Scientist: The target is a bacterial integron gene cassette protein, and its site mixes greasy helical surfaces with charged and polar side chains. How does a helical minibinder cover the former while satisfying the latter?

Target: MLHNNKSKTRKHMDPIQEYVSSVMKHAKLADLPDDLRSGIQDQLTVLAYRRIGVLVVTELGEKNSGEFMQLIERNPAEMDHVAINEFLTKHIDRFDVKLQEALGSLAADFIQKLHGAVR

Starting binder: MEEQKDFLAKMILIFFYMGYLALILIAERDGDYEAVKEIVDEFKKKHGEIYEEVKKIIEKMDEEELEEMKEEALKYAANNDDELDKIAKIIAGA

In silico complex, binder last:
Amino acid sequence: MLHNNKSKTRKHMDPIQEYVSSVMKHAKLADLPDDLRSGIQDQLTVLAYRRIGVLVVTELGEKNSGEFMQLIERNPAEMDHVAINEFLTKHIDRFDVKLQEALGSLAADFIQKLHGAVR
Amino acid sequence: MEEQKDFLAKMILIFFYMGYLALILIAERDGDYEAVKEIVDEFKKKHGEIYEEVKKIIEKMDEEELEEMKEEALKYAANNDDELDKIAKIIAGA
């Protein structure tokens, strides 16, 4: 074993992934088997970014959406969420509030579906 | 009119990219840089195909149809009912 456990145990999560993790703890899902829990967290993270996409398109309008698209296409392998967040914060009024509302809506929808399915 | 078509095509690409961005960030979190490369390559391959396909579809649309497609795309992206229902059923079966 030439490398340590960095690649397996290291958790550098962006803020959206951290939010989804906290939603899962609130829904009492932290104790699911690790691979199931991780898979659900990843699926919810993808859905969260889709909801952010809706917010972005709605708030940036035609011109700024084009500029945003150019930003995210420039270096997809090196895309850092800090650059994206800086762009969105500069061009969307009260972005933090609107982002929390969008993520909160996703969390509420998930919890509602979970309660319906678990009975 | 041509601005509306261009915006709609870009809007759909933004939704597509946001899904890929999430997958890239997840793979980076896990240190799976082979997966990062594969996801980036898939995005590059499909991005142009999706853009051209969307432009062909919307090129035939009038203004009312464009507005309807824009509204439906936004509703679809914001409403993840099928995906959330599937996730909830997996949890309930565990």
């Amino acid at each position: 074993m030439l490398h340590n456990n960095k690649s397996k145990t290291r958790k550098h999560m962006d803020p959206i992934q951290e939010y989804v993790s906290s939603v899962m703890k609130h829904a009492k899902l932290a104790d699911l088997p690790d691979d199931l829990r991780s898979g659900i967290q990843d699926q919810l993270t993808v859905l969260a970014y889709r909801r952010i996409g809706v917010l972005v398109v709605t708030e940036l309008g035609e011109k700024n959406s084009g500029e945003f698209m150019q930003l995210i296409e420039r270096n997809p392998a090196e895309m850092d969420h800090v650059a994206i967040n800086e762009f969105l914060t500069k061009h969307i009024d009260r972005f933090d509030v609107k982002l929390q509302e969008a993520l909160g809506s996703l969390a509420a929808d998930f919890i509602q579906k979970l309660h319906g399915a678990v009975r | 009119m041509e601005e509306q078509k261009d915006f709609l095509a870009k809007m759909i690409l933004i939704f597509f990219y946001m899904g890929y961005l999430a997958l890239i960030l997840i793979a980076e979190r896990d240190g799976d840089y082979e997966a990062v490369k594969e996801i980036v390559d898939e995005f590059k391959k499909k991005h142009g195909e999706i853009y051209e396909e969307v432009k062909k579809i919307i090129e035939k649309m009038d203004e009312e149809e464009l507005e309807e497609m824009k509204e439906e795309a936004l509703k679809y992206a914001a409403n993840n009912d099928d995906e959330l229902d599937k996730i909830a059923k997996i949890i309930a079966g565990a």

Colleague: It lays helix 1 along the target's Y49, V57 and M69, while helix 4 meets the target's L47, F110 and L114. These structures and all binding effects are computed, so they are plausible estimates rather than measurements.

Scientist: What does I26R do in the binder's helix 1?

Colleague: It gives a poorer predicted binder. Isoleucine rests against the target's D42 and T45, whereas arginine forms a salt bridge with D42 but leaves T45. The binder's R29 already pairs with D42, so another charge may not repay the lost packing.

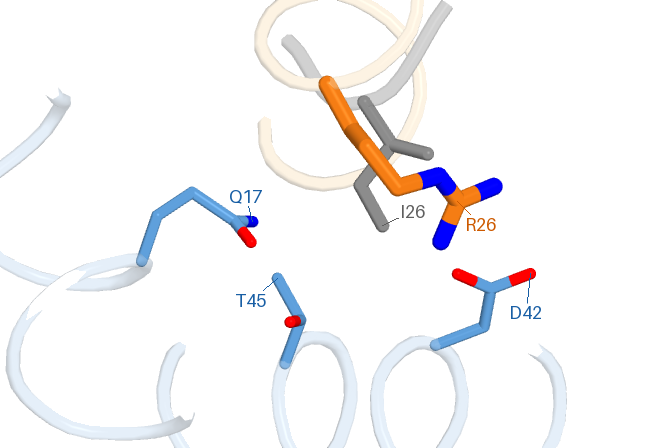
Binder swap I26R near target Q17, D42 and T45, with the old side chain gray, the new one orange and target residues blue. The close-ups each come from a single predicted structure, whose polar contacts are dashed; the text goes by what most predictions agree on, which may be fewer bonds.

Scientist: How about E3K and Q4H in helix 1, with L74R in helix 3?

Colleague: Predicted affinity is far lower. Binder positions 3 and 4 only graze the target's E62, before and after. L74 skims the target's V54, V57 and T58, and arginine slips away from V57. A charge beside those valines may be unwelcome, but such faint contacts hardly explain the drop.

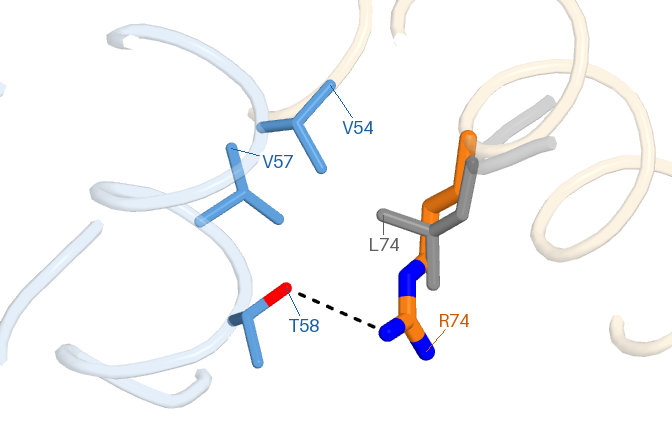
Binder swap L74R near target V54, V57 and T58.

Scientist: And I26Y?

Colleague: That is expected to hurt badly. Tyrosine keeps no stable contact, the binder shifts, and its L21 and L25 both leave the target's Y49. Together with the arginine result, this suggests that long or bulky side chains fit poorly beside the target's D42 and T45.

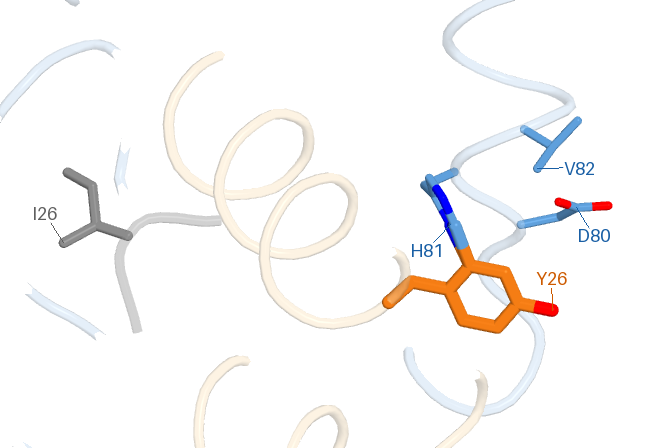
Binder swap I26Y with target D80, H81 and V82, the old binder overlaid on the new pose.

Scientist: What happens with L25S, also in helix 1?

Colleague: Predicted affinity is higher, and this becomes the current lead. Leucine leans on the target's Y49, while serine instead hydrogen-bonds to the target's D14 and Q17. A small hydroxyl group probably suits these polar neighbors better than a hydrocarbon does.

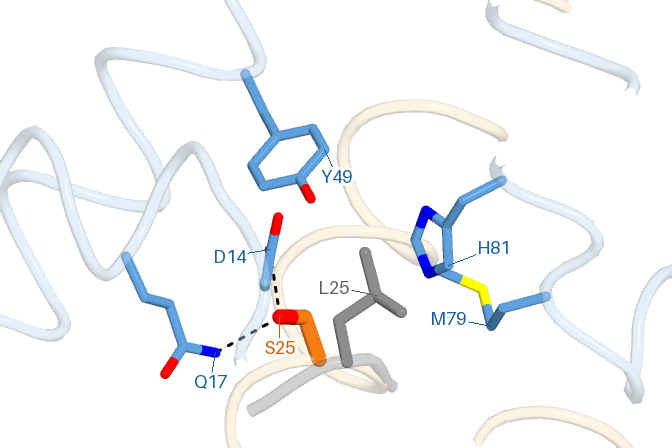
Binder swap L25S among target D14, Q17, Y49, M79 and H81.

Scientist: What about L21R, one helical turn away?

Colleague: It is predicted to boost binding and joins S25 in the current lead. Leucine touches the target's Y49 and M79. Arginine gives up M79 but keeps Y49 and hydrogen-bonds to the target's H81. Its hydrocarbon stem plausibly does leucine's job while its tip reaches a polar partner.

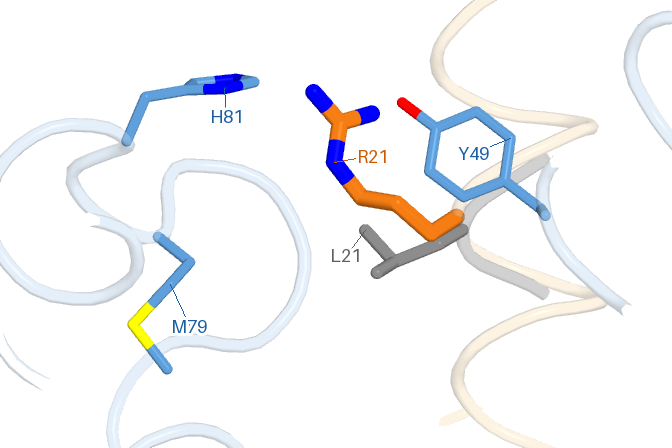
Binder swap L21R beside target Y49, M79 and H81.

Scientist: Suppose K10Y and I14H in helix 1 come with A77G in helix 3.

Colleague: The combination is a poorer predicted binder. Y10 adds the target's S65 to lysine's contacts with G66 and M69. H14 hydrogen-bonds to the target's G53 backbone but loses isoleucine's hold on S65 and M69, and G77 loosens contact with the target's R50. Burying polar histidine or putting flexible glycine in a helix could be costly, though their effects can't be separated.

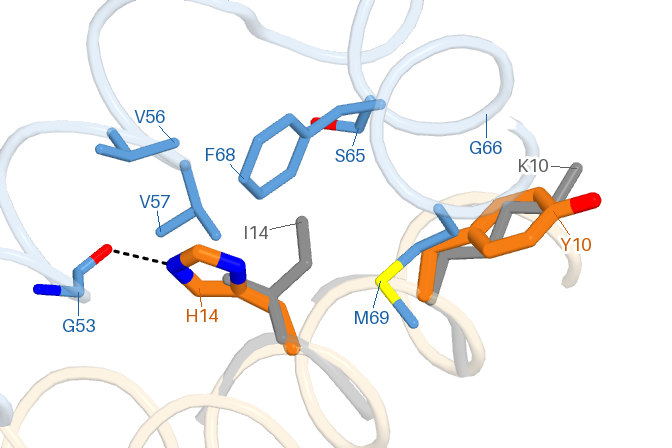
Binder swaps I14H and K10Y with target G53, V56, V57, S65, G66, F68 and M69.

Scientist: What of R21L and R29K, plus A78T in helix 3?

Colleague: Predicted binding is greatly diminished. L21 loses the target's Y49 and H81. K29 stays against the target's Q17 but lacks arginine's hydrogen bond there and its salt bridge with D42. T78 sits more firmly on the target's V54 than alanine does. Undoing L21R probably contributes, and the binder's S25 also loses its bond to Q17.

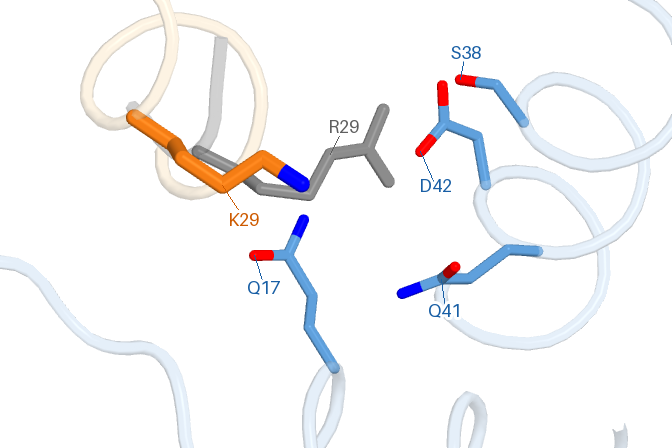
Binder swap R29K near target Q17, S38, Q41 and D42.

Scientist: Does F7Y, early in helix 1, change anything?

Colleague: Predicted affinity is essentially unchanged, so F7 stays. Both rings lie against the target's G61 and E62. Tyrosine gains a hydrogen bond to the target's V57 backbone and loses S65, perhaps an even trade.

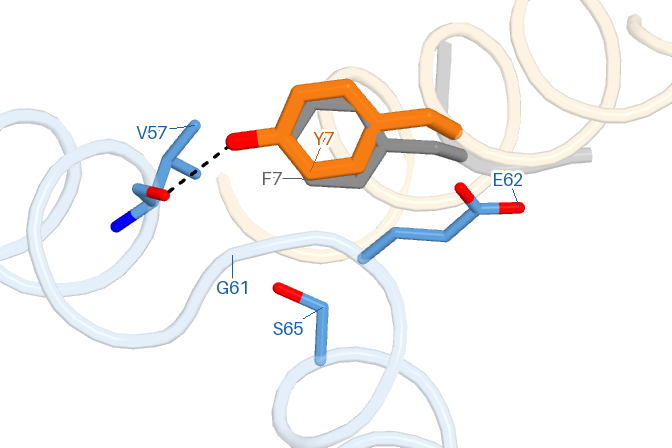
Binder swap F7Y beside target V57, G61, E62 and S65.

Scientist: And Q4L?

Colleague: It is expected neither to help nor to hurt, and Q4 remains. Either side chain merely brushes the target's E62, so leucine presumably finds little to bury.

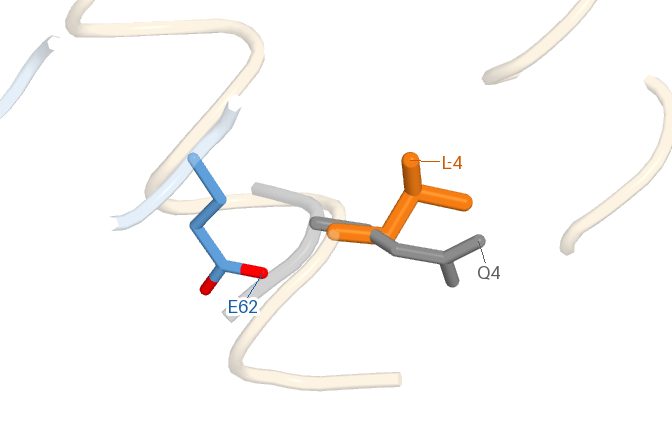
Binder swap Q4L near target E62.

Scientist: What does V40M do in helix 2?

Colleague: Predicted affinity holds steady, and valine is kept. Both residues touch A77 in a target loop, so the longer chain reaches no new partner.

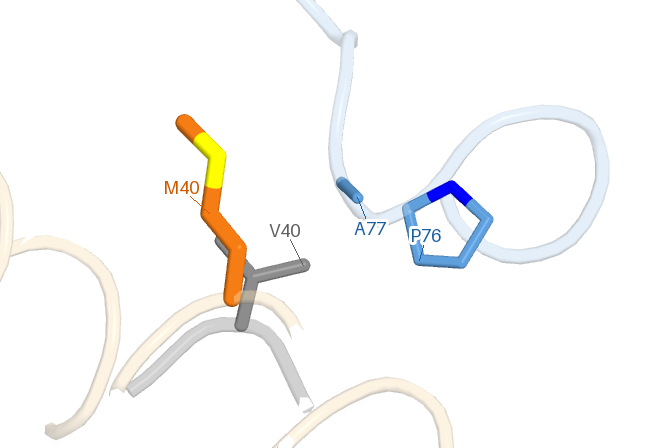
Binder swap V40M beside target P76 and A77.

Scientist: How does A88G fare in helix 4?

Colleague: It makes a far poorer predicted binder. Alanine nestles against the target's K113, while glycine has no lasting contact and the binder changes position. Losing the methyl group probably removes packing and also weakens the helix.

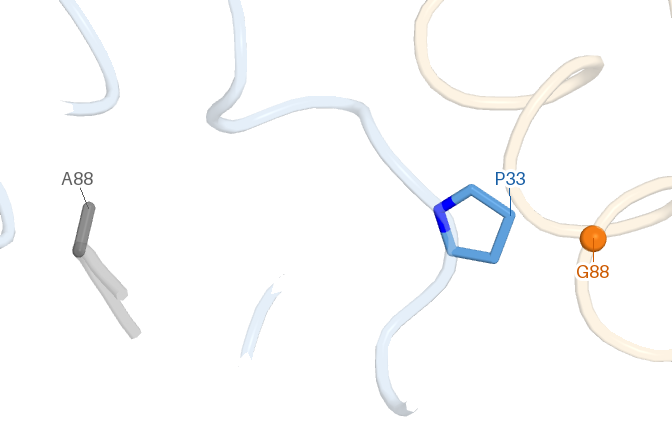
Binder swap A88G with target P33, the old binder overlaid on the new pose.

Scientist: What if R29N accompanies L84Y and D85E in helix 4?

Colleague: Predicted affinity falls sharply, and no reliable binding arrangement emerges. In the current lead, R29 bonds to the target's Q17 and D42, D85 grazes K113, and L84 sits among L47, L106, D109, F110 and K113. Tyrosine might crowd that pocket, and asparagine cannot form a salt bridge, but the cause is unresolved.

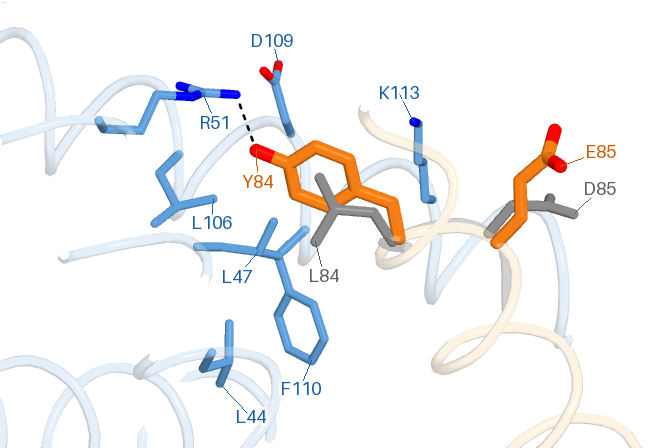
Binder swaps L84Y and D85E with target L44, L47, R51, L106, D109, F110 and K113.

Scientist: What about M18F, H47Y and A77N, in helices 1, 2 and 3 respectively?

Colleague: Together they are expected to help, and all enter the current lead. F18 keeps methionine's contacts with the target's Y49, I52, G53 and F68 and adds V56, perhaps filling that hydrophobic hollow better. Y47, like histidine, touches the target's E73, but also hydrogen-bonds to it and reaches M69. N77 meets the target's R50 as alanine does, while neighboring binder Y76 gains a hydrogen bond to R50. No single swap can take the credit.

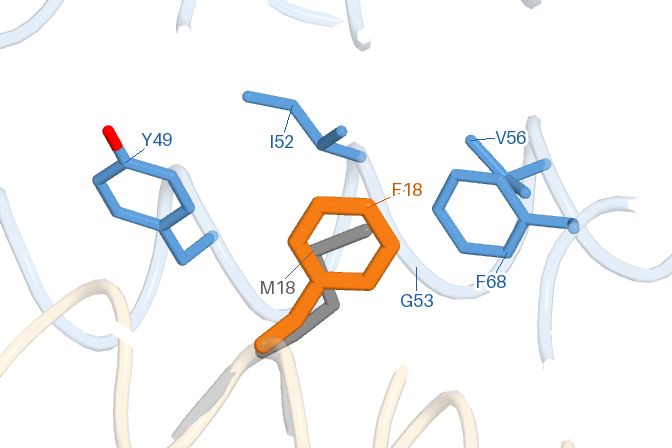
Binder swap M18F among target Y49, I52, G53, V56 and F68.

Scientist: And V40I?

Colleague: It is about as good a predicted binder, so it isn't adopted. Contact moves from the target's A77 to M79, which the binder's R21 now leaves. As with methionine, extra bulk here seems to bring nothing.

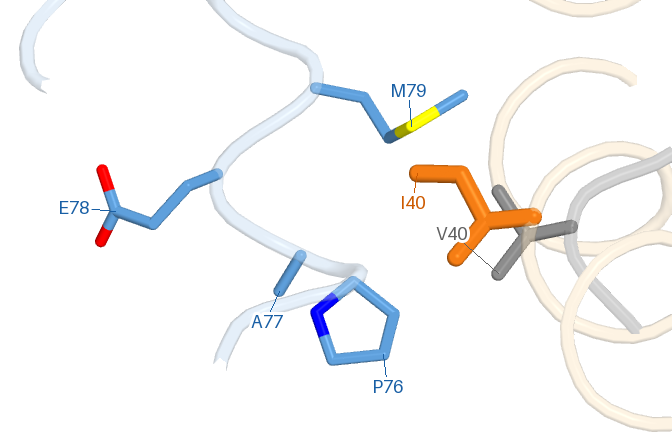
Binder swap V40I near target P76, A77, E78 and M79.

Scientist: How do F7L, F15Y and Y17R fare, all in helix 1?

Colleague: They are predicted to diminish binding severely, leaving no trustworthy placement. In the current lead, F7 covers the target's G61, E62 and S65; F15 covers G53, V54 and V57; and Y17 covers F68, I72 and M79. A hydroxyl or a charge on the latter, greasy surfaces could be costly, though no swap can be singled out.

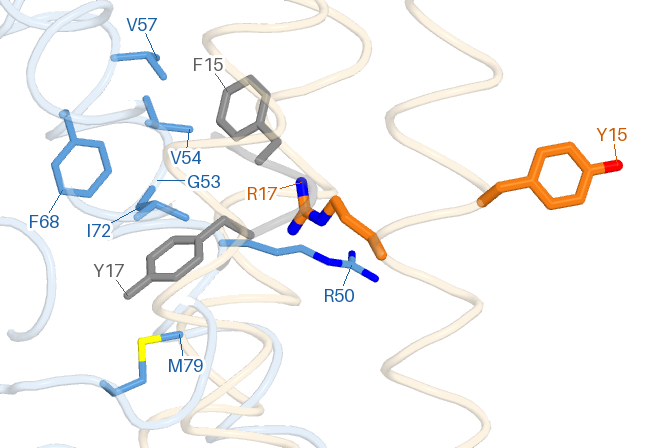
Binder swaps F15Y and Y17R with target R50, G53, V54, V57, F68, I72 and M79, the variant overlaid on the earlier design's pose.

Scientist: What comes of E3A, I26V and D85E?

Colleague: Predicted affinity is about the same, and none is kept. Position 3 still skims the target's E62, and E85 touches the target's K113 more lightly than aspartate does. Valine preserves isoleucine's contacts with the target's D42 and T45, consistent with a preference for compact, branched side chains.

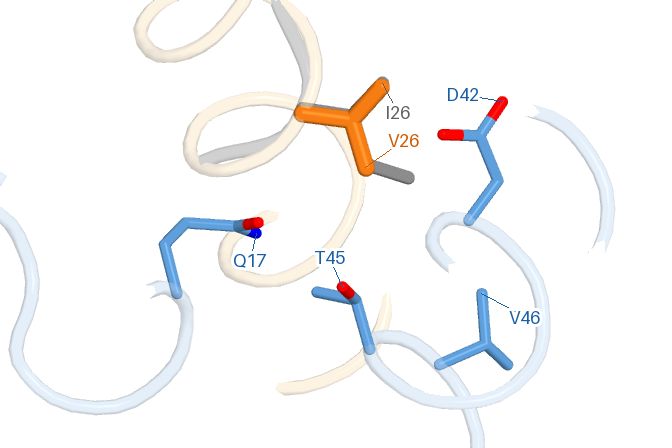
Binder swap I26V beside target Q17, D42, T45 and V46.

Scientist: And Y47F in the binder?

Colleague: Predicted binding is much the same, so tyrosine stays. Phenylalanine loses the hydrogen bond to the target's E73, still touches E73 and M69, and adds I72. The hydroxyl appears dispensable, perhaps because extra packing compensates.

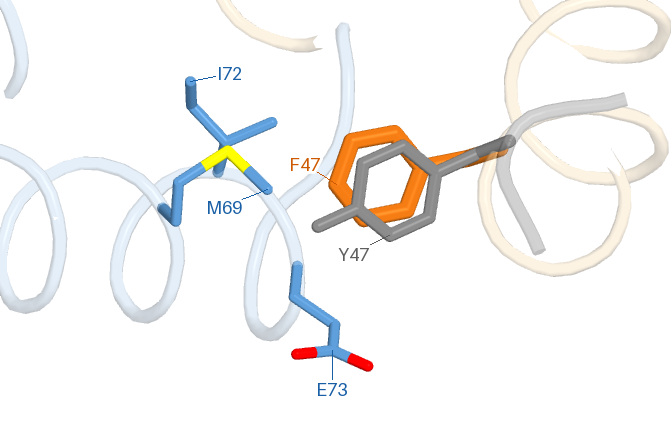
Binder swap Y47F beside target M69, I72 and E73.

Scientist: Which design comes out best overall?

Colleague: The one carrying L25S, L21R, M18F, H47Y and A77N. It is a far better predicted binder than the start, with a confidently modelled interface.

Final binder: MEEQKDFLAKMILIFFYFGYRALISIAERDGDYEAVKEIVDEFKKKYGEIYEEVKKIIEKMDEEELEEMKEEALKYNANNDDELDKIAKIIAGA

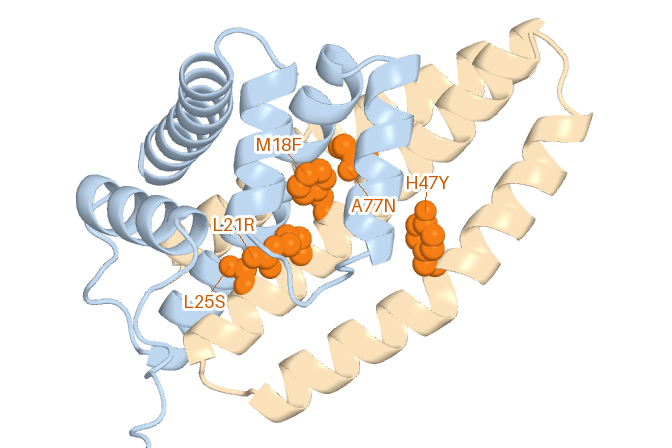
The whole final complex, with the target pale blue, the binder pale orange and side chains that differ from the start as orange spheres.

Scientist: So what does this target want?

Colleague: The predictions favor a hydrophobic or aromatic face at binder positions 7, 14, 15, 17 and 18, covering the target from Y49 to I72, with an aromatic ring at 47 beside it. Helix 4 supplies a second patch, with binder L84, I87, A88 and I91 around the target's F110 and L114.

At the polar edge, they favor serine at binder position 25 for the target's D14 and Q17, and arginine at 21 for Y49 and H81. The binder's R29 appears worth keeping for the target's Q17 and D42. Position 26 suits a compact, branched residue, while 4 and 40 tolerate the changes tried.

They disfavor long or bulky residues at 26 and glycine at 88. Less certainly, since those swaps come in groups, they argue against polar groups on the hydrophobic face and extra bulk at 84. A new hydrogen bond or salt bridge is no guarantee of higher predicted affinity when it costs packing.